# Designing a nanobody against a fungal histidine phosphotransfer protein

Target, a fungal histidine phosphotransfer protein: MDDEDDHEFSHSIVLDYFKQAETTFEDMDIALEAKNLRELSRLGHFLKGSSAAIGLRKVKATCEKIQNIGNCKDGENVLTVKDALSRIIPLLPQVKAEYFEAEEYLKTFYEEQEGR

Starting nanobody, numbered sequentially along the chain: QVQLVESGGGSVQAGGSLRLSCVASGDTSSVRTLGWFRQAPGKEREGVAALRRRARITYYADSVKGRFTVSLDNAKNTVYLQMNSLKPEDTALYYCAAATNLLTRYDNLDDYDYWGQGTQVTVSA

The predicted pose of the binder on its target:
């Protein structure tokens, strides 16, 4: 779980983030099925920024990998389309798992503030 | 209102497999999470697996990880629980549940708004 302090954000901002993340994951699934690396990179970049703003380090880091690999880059190396797609396949379940852990943490935090 | 009807339960020997189905009907567009719960005789109802419809995020109880798989066929409004490598301790009445709230905890019974009647799974040694 990311250890940044999330309680400084209003509940409504975090709920908006959850809604955006669900839509983004749905769009990532569609893009991967269509083998659309450019869209995967765009979606990775978008969720990276949103996750950074909330302080979710693991989700941000995995989104950055998706962004870069979707651009067919691995550091200085250029990836083929086939290699980039094969590398993104395991990253989607990884980022979803990281997101779910963060979501559960945040939901518990706000439930405690609201008296359950 | 959402109605949930489970099917596919039965008796199998340990090591066997079963596939449970849960057909959702009614105002299913409001459903955000579909979950599977079970209740063994003399025990509390417990969460087994869940699936977030849009994000396709899945969750499993530790006791079933690697053996059970939850999946969804949106065209049929049907959620499945594929149960492999079944053990006698999996014997229970299995319930399908649906939640409409974004903040549903997968294993919290109180977060689910709609429930099916259950289907019995019996695993003999």
């Amino acid at each position: 779980m990311d250890d940044e302090d999330d309680h400084e954000f209003s509940h409504s901002i975090v709920l908006d983030y959850f809604k955006q993340a669900e839509t983004t994951f749905e769009d990532m699934d569609i893009a991967l099925e269509a083998k659309n690396l450019r869209e995967l990179s765009r979606l990775g970049h978008f969720l990276k920024g949103s996750s950074a703003a909330i302080g979710l380090r693991k989700v941000k880091a995995t989104c950055e990998k998706i962004q870069n690999i979707g651009n067919c880059k691995d550091g200085e190396n250029v990836l083929t389309v086939k290699d980039a797609l094969s590398r993104i396949i395991p990253l989607l379940p990884q980022v979803k798992a990281e997101y779910f852990e963060a979501e559960e943490y945040l939901k518990t935090f706000y439930e405690e503030q609201e008296g359950r | 209102q959402v109605q949930l009807v489970e099917s596919g339960g039965g008796s199998v020997q340990a090591g066997g497999s079963l596939r449970l189905s849960c057909v959702a009907s009614g105002d299913t567009s409001s459903v955000r999470t579909l979950g599977w719960f079970r209740q063994a005789p003399g025990k509390e109802r417990e969460g087994v697996a869940a699936l977030r419809r849009r994000a396709r995020i899945t969750y499993y109880a530790d006791s079933v990880k690697g053996r059970f798989t939850v999946s969804l066929d949106n065209a049929k409004n049907t959620v499945y629980l594929q149960m492999n490598s079944l053990k006698p301790e999996d014997t229970a009445l299995y319930y399908c549940a649906a939640a409409t709230n974004l903040l549903t905890r997968y294993d919290n019974l109180d977060d689910y708004d709609y429930w099916g009647q259950g289907t019995q799974v019996t695993v003999s040694a």

All structures and binding effects were computed rather than measured, and they may be mistaken.

## Trial 1: Asn108Arg

Binder Asn108, in CDR3, had no consistent contact with the target and was replaced by arginine. For this variant, the predicted affinity improved greatly.

Arg108 formed a salt bridge with target Glu111, and the backbone of binder Leu102 gained a hydrogen bond to target Lys107. These gains probably outweighed any repulsion from nearby target Arg116. The replacement was carried forward.

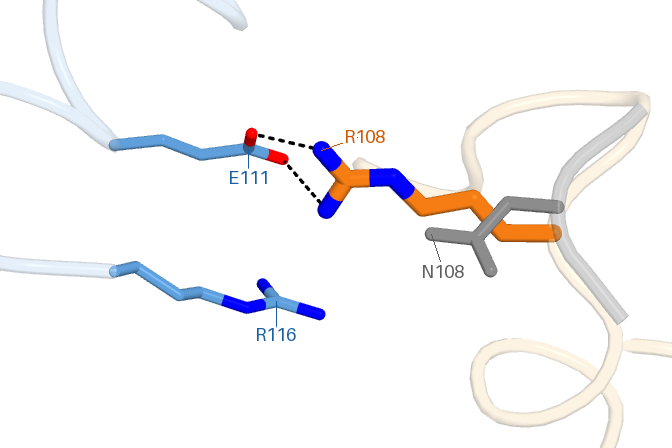
Asn108Arg, with the old side chain gray, the new one orange, and target Glu111 and Arg116 blue. Here and below, any dashes link polar atoms that lie close in one sampled model; the discussion ignores those that don't recur across predictions.

## Trial 2: Leu102Asp

Besides making its backbone hydrogen bond, binder Leu102 in CDR3 rested against target Phe18 and Lys19. The change to aspartate left the binder's predicted hold much looser.

No reliable binding pose emerged. A short, charged side chain probably suited the aromatic ring of Phe18 poorly, even with a lysine nearby.

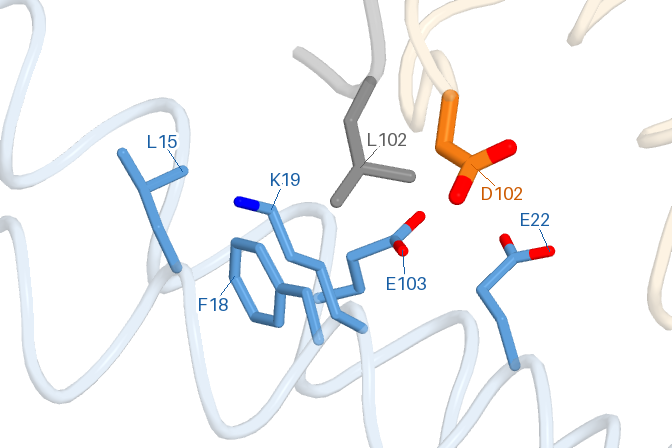
Leu102Asp superimposed on the earlier pose, with target Leu15, Phe18, Lys19 and Glu22.

## Trial 3: Leu103Trp and Arg105Thr

In CDR3, binder Leu103 touched target Leu15, Phe18 and Lys107. Binder Arg105 formed salt bridges with target Glu104 and Glu111, lay against Lys107 and hydrogen-bonded to Thr108. When Leu103Trp and Arg105Thr were introduced together, predicted binding became much looser.

The variant could not be placed with confidence. Tryptophan's bulk, the removal of arginine's charge, or both may have been responsible.

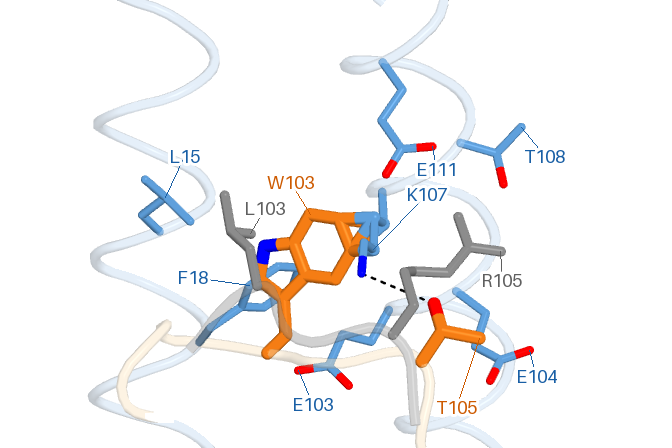
Leu103Trp and Arg105Thr, with target Leu15, Phe18, Glu104, Lys107, Thr108 and Glu111.

## Trial 4: Ala55Ile

Binder Ala55, in CDR2, sat against target Glu22 and Phe25 and made a backbone hydrogen bond to Lys96. For the Ala55Ile variant, the computed affinity declined sharply.

The complex had no dependable arrangement, perhaps because branched isoleucine did not fit where a methyl group had.

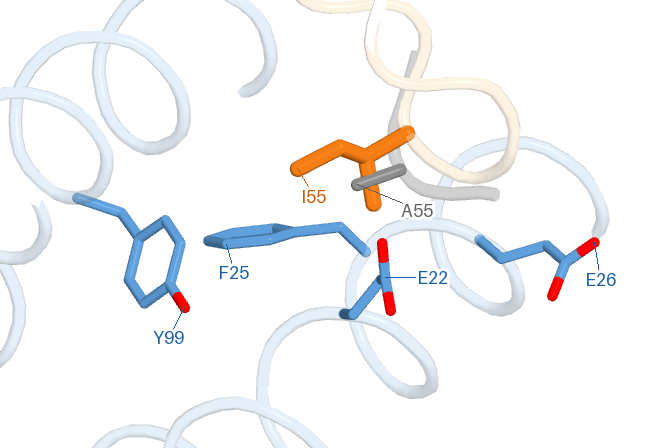
Ala55Ile, with target Glu22, Phe25, Glu26 and Tyr99.

## Trial 5: Ile57Phe

Binder Ile57, in CDR2, nestled against target Lys96, Tyr99 and Phe100. Changing it to phenylalanine greatly loosened the predicted hold.

The ring kept those partners and also reached target Phe25, but binder Ala55 lost contact with target Glu22, as did binder Tyr106 with target Phe100. The larger side chain may have shifted the neighboring loops.

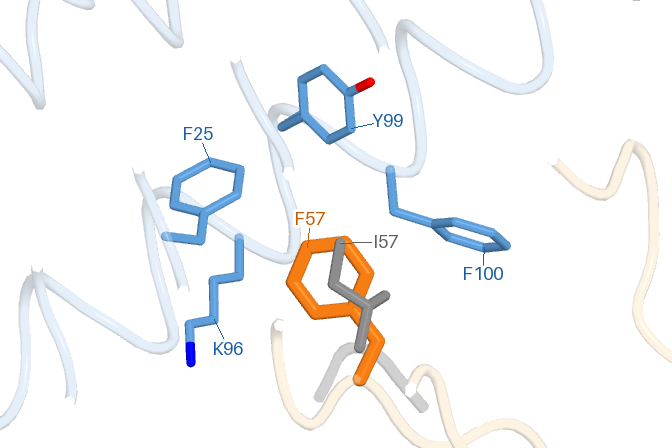
Ile57Phe, with target Phe25, Lys96, Tyr99 and Phe100.

## Trial 6: Arg56Tyr

Binder Arg56, in CDR2, only grazed target Asp29 and Lys96. With tyrosine introduced here, modelled binding was looser.

Tyr56 brushed the same residues just as lightly, so the contacts did not explain the result. Arginine may have offered a longer-range attraction to this acidic surface.

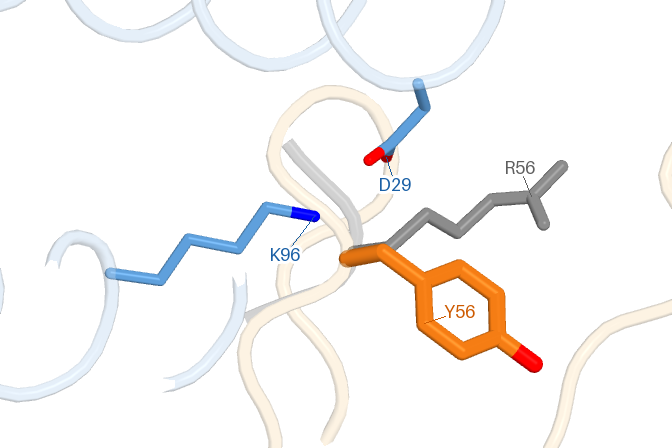
Arg56Tyr, with target Asp29 and Lys96.

## Trial 7: Leu102Phe

Binder Leu102, lying against target Phe18 and Lys19, was replaced by phenylalanine. For this variant, the predicted affinity fell steeply.

No trustworthy pose was found. Since both aspartate and a nonpolar ring fared poorly, the site probably favored leucine's shape as well as its hydrophobicity.

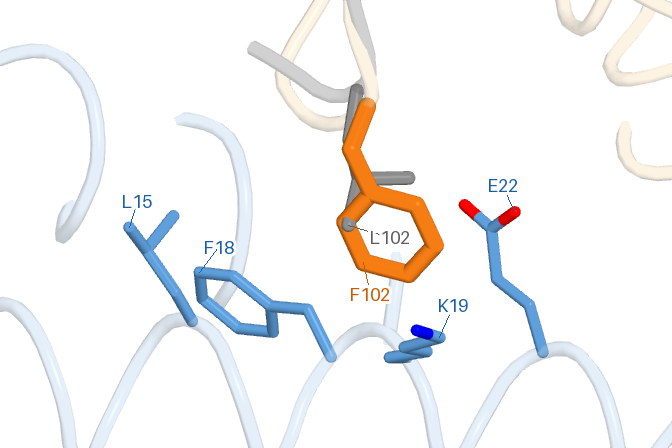
Leu102Phe, with target Leu15, Phe18, Lys19 and Glu22.

## Trial 8: Arg105Asn

Binder Arg105 bridged target Glu104 and Glu111 while contacting Lys107 and Thr108. The effect of changing it to asparagine was a much looser predicted hold.

The binding geometry was uncertain. Asparagine is polar but short and neutral, and presumably could not engage both glutamates.

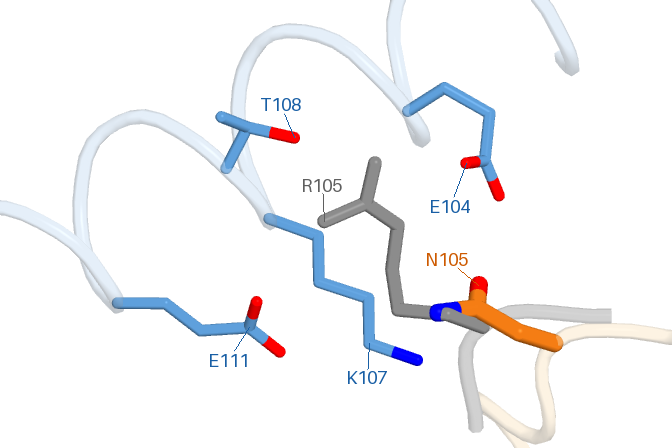
Arg105Asn, with target Glu104, Lys107, Thr108 and Glu111.

## Trial 9: Arg105Tyr

The same binder arginine, paired with target Glu104 and Glu111, was next replaced by tyrosine. Once Arg105Tyr was introduced, computed binding was much looser.

Tyr105 touched target Lys107 and hydrogen-bonded to Glu111 and to the backbone of Lys107 and Thr108. Binder Arg54 also gained contact with target Glu22. However, binder Leu102 lost its hydrogen bond to target Lys107, and binder Tyr106 left target Phe100. The new contacts apparently could not repay these losses and the missing salt bridges.

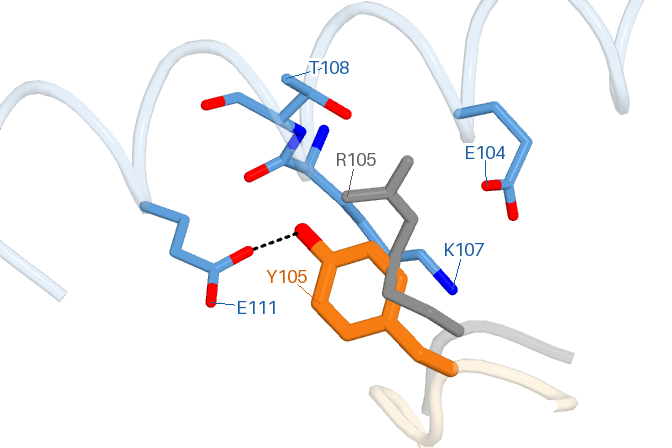
Arg105Tyr, with target Glu104, Lys107, Thr108 and Glu111.

## Trial 10: Arg105Met

Methionine took the place of binder Arg105, the partner of target Glu104, Lys107, Thr108 and Glu111. For this variant, the predicted affinity declined.

Met105 kept only the packing against Lys107. The penalty was smaller than with asparagine or tyrosine, possibly because methionine mimics arginine's flexible stalk, though not its charge.

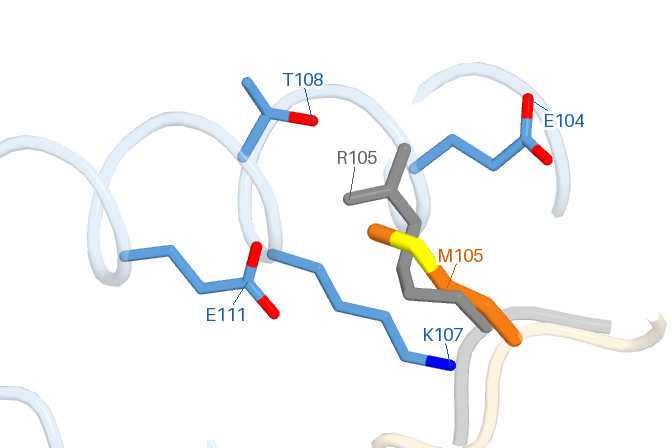
Arg105Met, with target Glu104, Lys107, Thr108 and Glu111.

## Trial 11: Leu103Phe

Binder Leu103 leaned on target Leu15, Phe18 and Lys107. The change to phenylalanine made the modelled hold far looser.

The variant had no well-defined pose. A rigid ring may have been too bulky here, which would also fit the earlier result involving tryptophan.

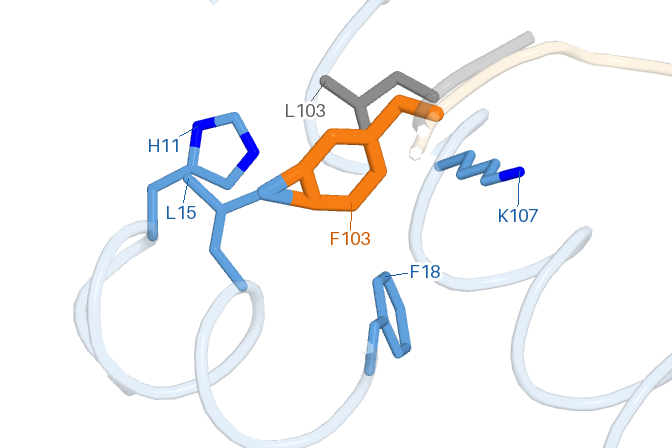
Leu103Phe, with target His11, Leu15, Phe18 and Lys107.

## Trial 12: Ile57Val

Binder Ile57 met target Lys96, Tyr99 and Phe100. Introducing valine, which is one carbon smaller, gave much looser predicted binding.

The binder could not be positioned reliably. Together with the phenylalanine result, this suggested that the aromatic patch called for a closely matched side chain, neither larger nor smaller.

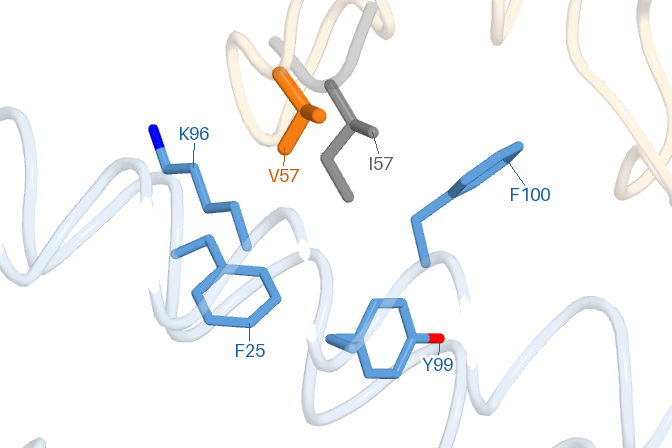
Ile57Val, with target Phe25, Lys96, Tyr99 and Phe100.

## Trial 13: Ile57Val and Tyr106Phe

Ile57Val was combined with Tyr106Phe in CDR3; both original binder residues touched target Phe100. For the double variant, the predicted affinity dropped sharply.

No convincing pose resulted. Ile57Val alone had been enough for a large loss, and removing the tyrosine hydroxyl did not rescue it.

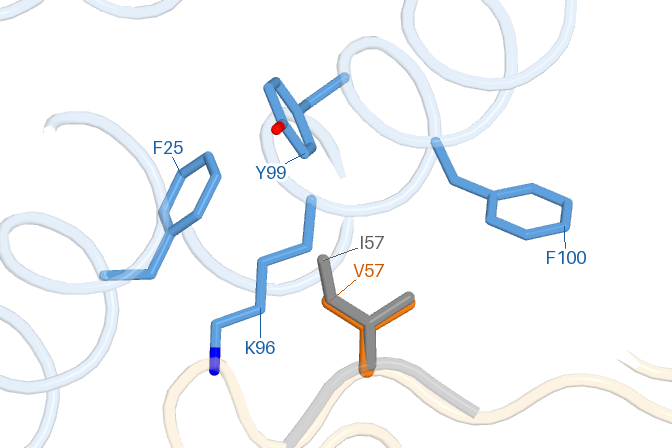
Ile57Val superimposed on the earlier pose, with target Phe25, Lys96, Tyr99 and Phe100.

## Trial 14: Thr104Gly and Tyr106Val

In CDR3, the backbone of binder Thr104 hydrogen-bonded to target Lys107, while binder Tyr106 rested on target Phe100. Changing them to glycine and valine, respectively, tightened the predicted hold.

Gly104 and Val106 preserved both interactions. Binder Leu103 and Arg105 no longer packed against target Lys107, and binder Asp107 approached the like-charged target Glu104, so the contacts offered no clear explanation. Smaller residues may have let the loop settle more comfortably, but neither replacement could be credited alone. Both joined Asn108Arg in the best design so far.

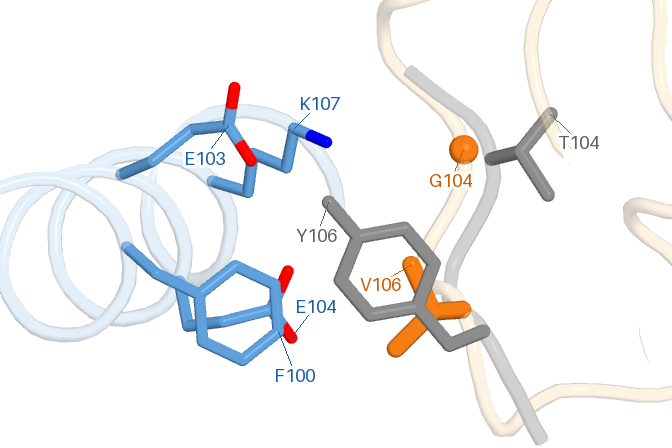
Thr104Gly and Tyr106Val, with target Phe100, Glu103, Glu104 and Lys107.

## Trial 15: Leu109Pro

Binder Leu109, in CDR3, made no lasting contact with the target. When proline was introduced, computed binding became tighter.

Pro109 had no regular partner either, but binder Asp107 was no longer close to target Glu104. Proline restricts the backbone and may have steadied the loop in a shape that eased this repulsion. The replacement was kept.

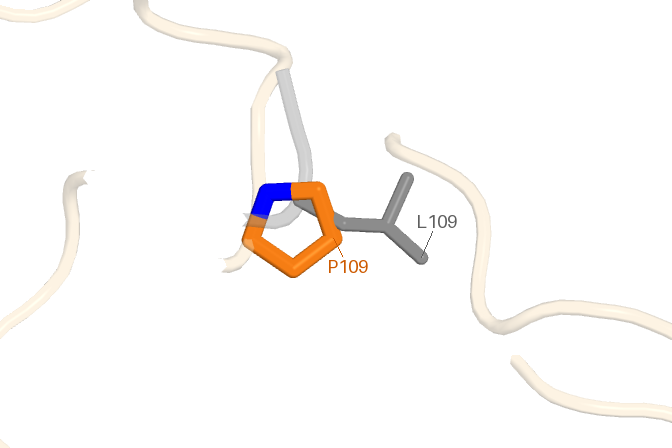
Leu109Pro, with no target residue near enough to be drawn.

## Trial 16: Ala55His

In the best design so far, binder Ala55 touched target Phe25 and retained its backbone hydrogen bond to Lys96. For the Ala55His variant, the predicted affinity declined greatly.

As with isoleucine, the pose was unresolved, which suggested little room for a large side chain at this position.

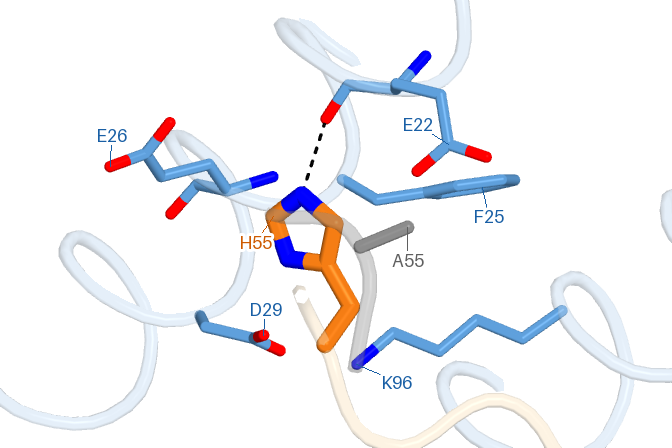
Ala55His, with target Glu22, Phe25, Glu26, Asp29 and Lys96.

## Trial 17: Leu103Glu

Binder Leu103 now lay against target Leu15 and Phe18. The effect of changing it to glutamate was a tighter predicted hold.

The new glutamate kept only the Leu15 contact, while binder Arg32 in CDR1 came to rest against target Glu22. A flexible, polar side chain may have fitted where aromatic rings could not. It formed no salt bridge, however, and its own contacts did not explain the gain. The replacement was carried forward.

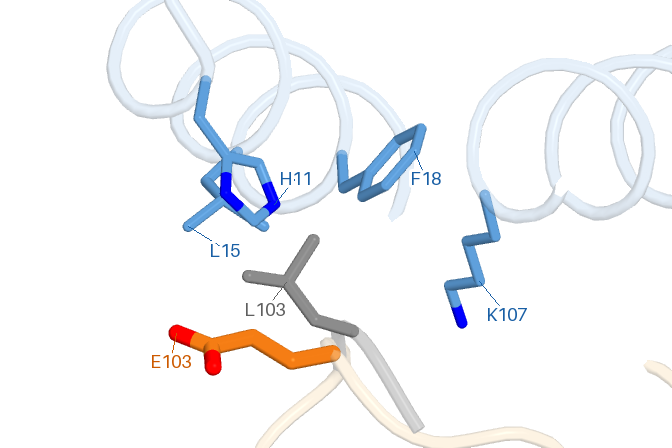
Leu103Glu, with target His11, Leu15, Phe18 and Lys107.

## Trial 18: Arg52Ser

Binder Arg52, in CDR2, formed a salt bridge with target Glu103 while lying near the positive charge of target Lys107. Introducing serine gave much looser predicted binding.

No pose could be assigned with confidence. The salt bridge was probably worth more than any relief from repulsion.

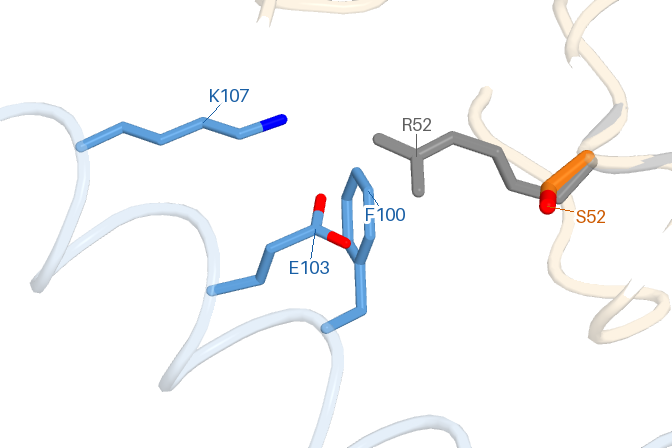
Arg52Ser superimposed on the earlier pose, with target Phe100, Glu103 and Lys107.

## What this target wants from a binder

The best design overall carried Leu103Glu, Thr104Gly, Tyr106Val, Asn108Arg and Leu109Pro. Its interface was modelled with confidence, and it was predicted to bind far better than the starting nanobody.

Final sequence: QVQLVESGGGSVQAGGSLRLSCVASGDTSSVRTLGWFRQAPGKEREGVAALRRRARITYYADSVKGRFTVSLDNAKNTVYLQMNSLKPEDTALYYCAAATNLEGRVDRPDDYDYWGQGTQVTVSA

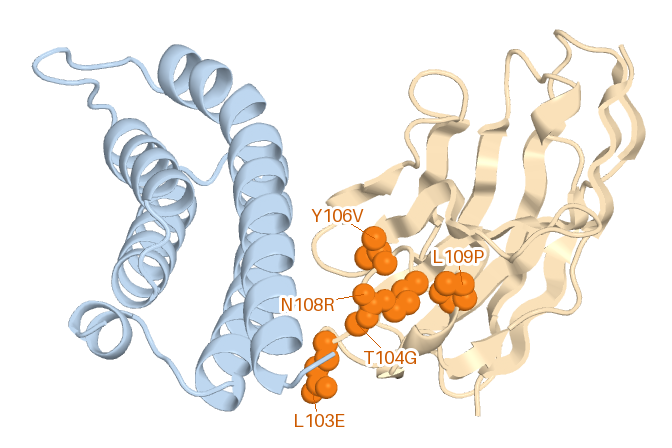
The final complex, with the target pale blue, the binder pale orange and the replaced side chains as orange spheres.

The predictions favored arginines facing the glutamates of the target's helices. Binder Arg32 paired with target Glu22, Arg54 with target Glu22 and Glu26, Arg52 with target Glu103, Arg105 with target Glu104 and Glu111, and Arg108 with target Glu111.

They also favored closely fitted nonpolar contacts: a small binder Ala55 against target Phe25, binder Ile57 among target Phe25, Tyr99 and Phe100, and binder Leu102 on target Phe18. Binder Tyr59 and Val106 added to the packing around target Phe100, while backbone hydrogen bonds engaged target Lys96 and Lys107. Binder Arg32, Arg54 and Tyr59 were never varied, so their roles rested on modelled contacts alone.

Within CDR3, the predictions preferred glutamate at 103, the pairing of Gly104 with Val106, and proline at 109, possibly through effects on loop shape. They disfavored removing the binder's arginines at 52, 56 or 105, enlarging Ala55, resizing Ile57, placing aspartate at 102, and putting an aromatic ring at 102 or 103.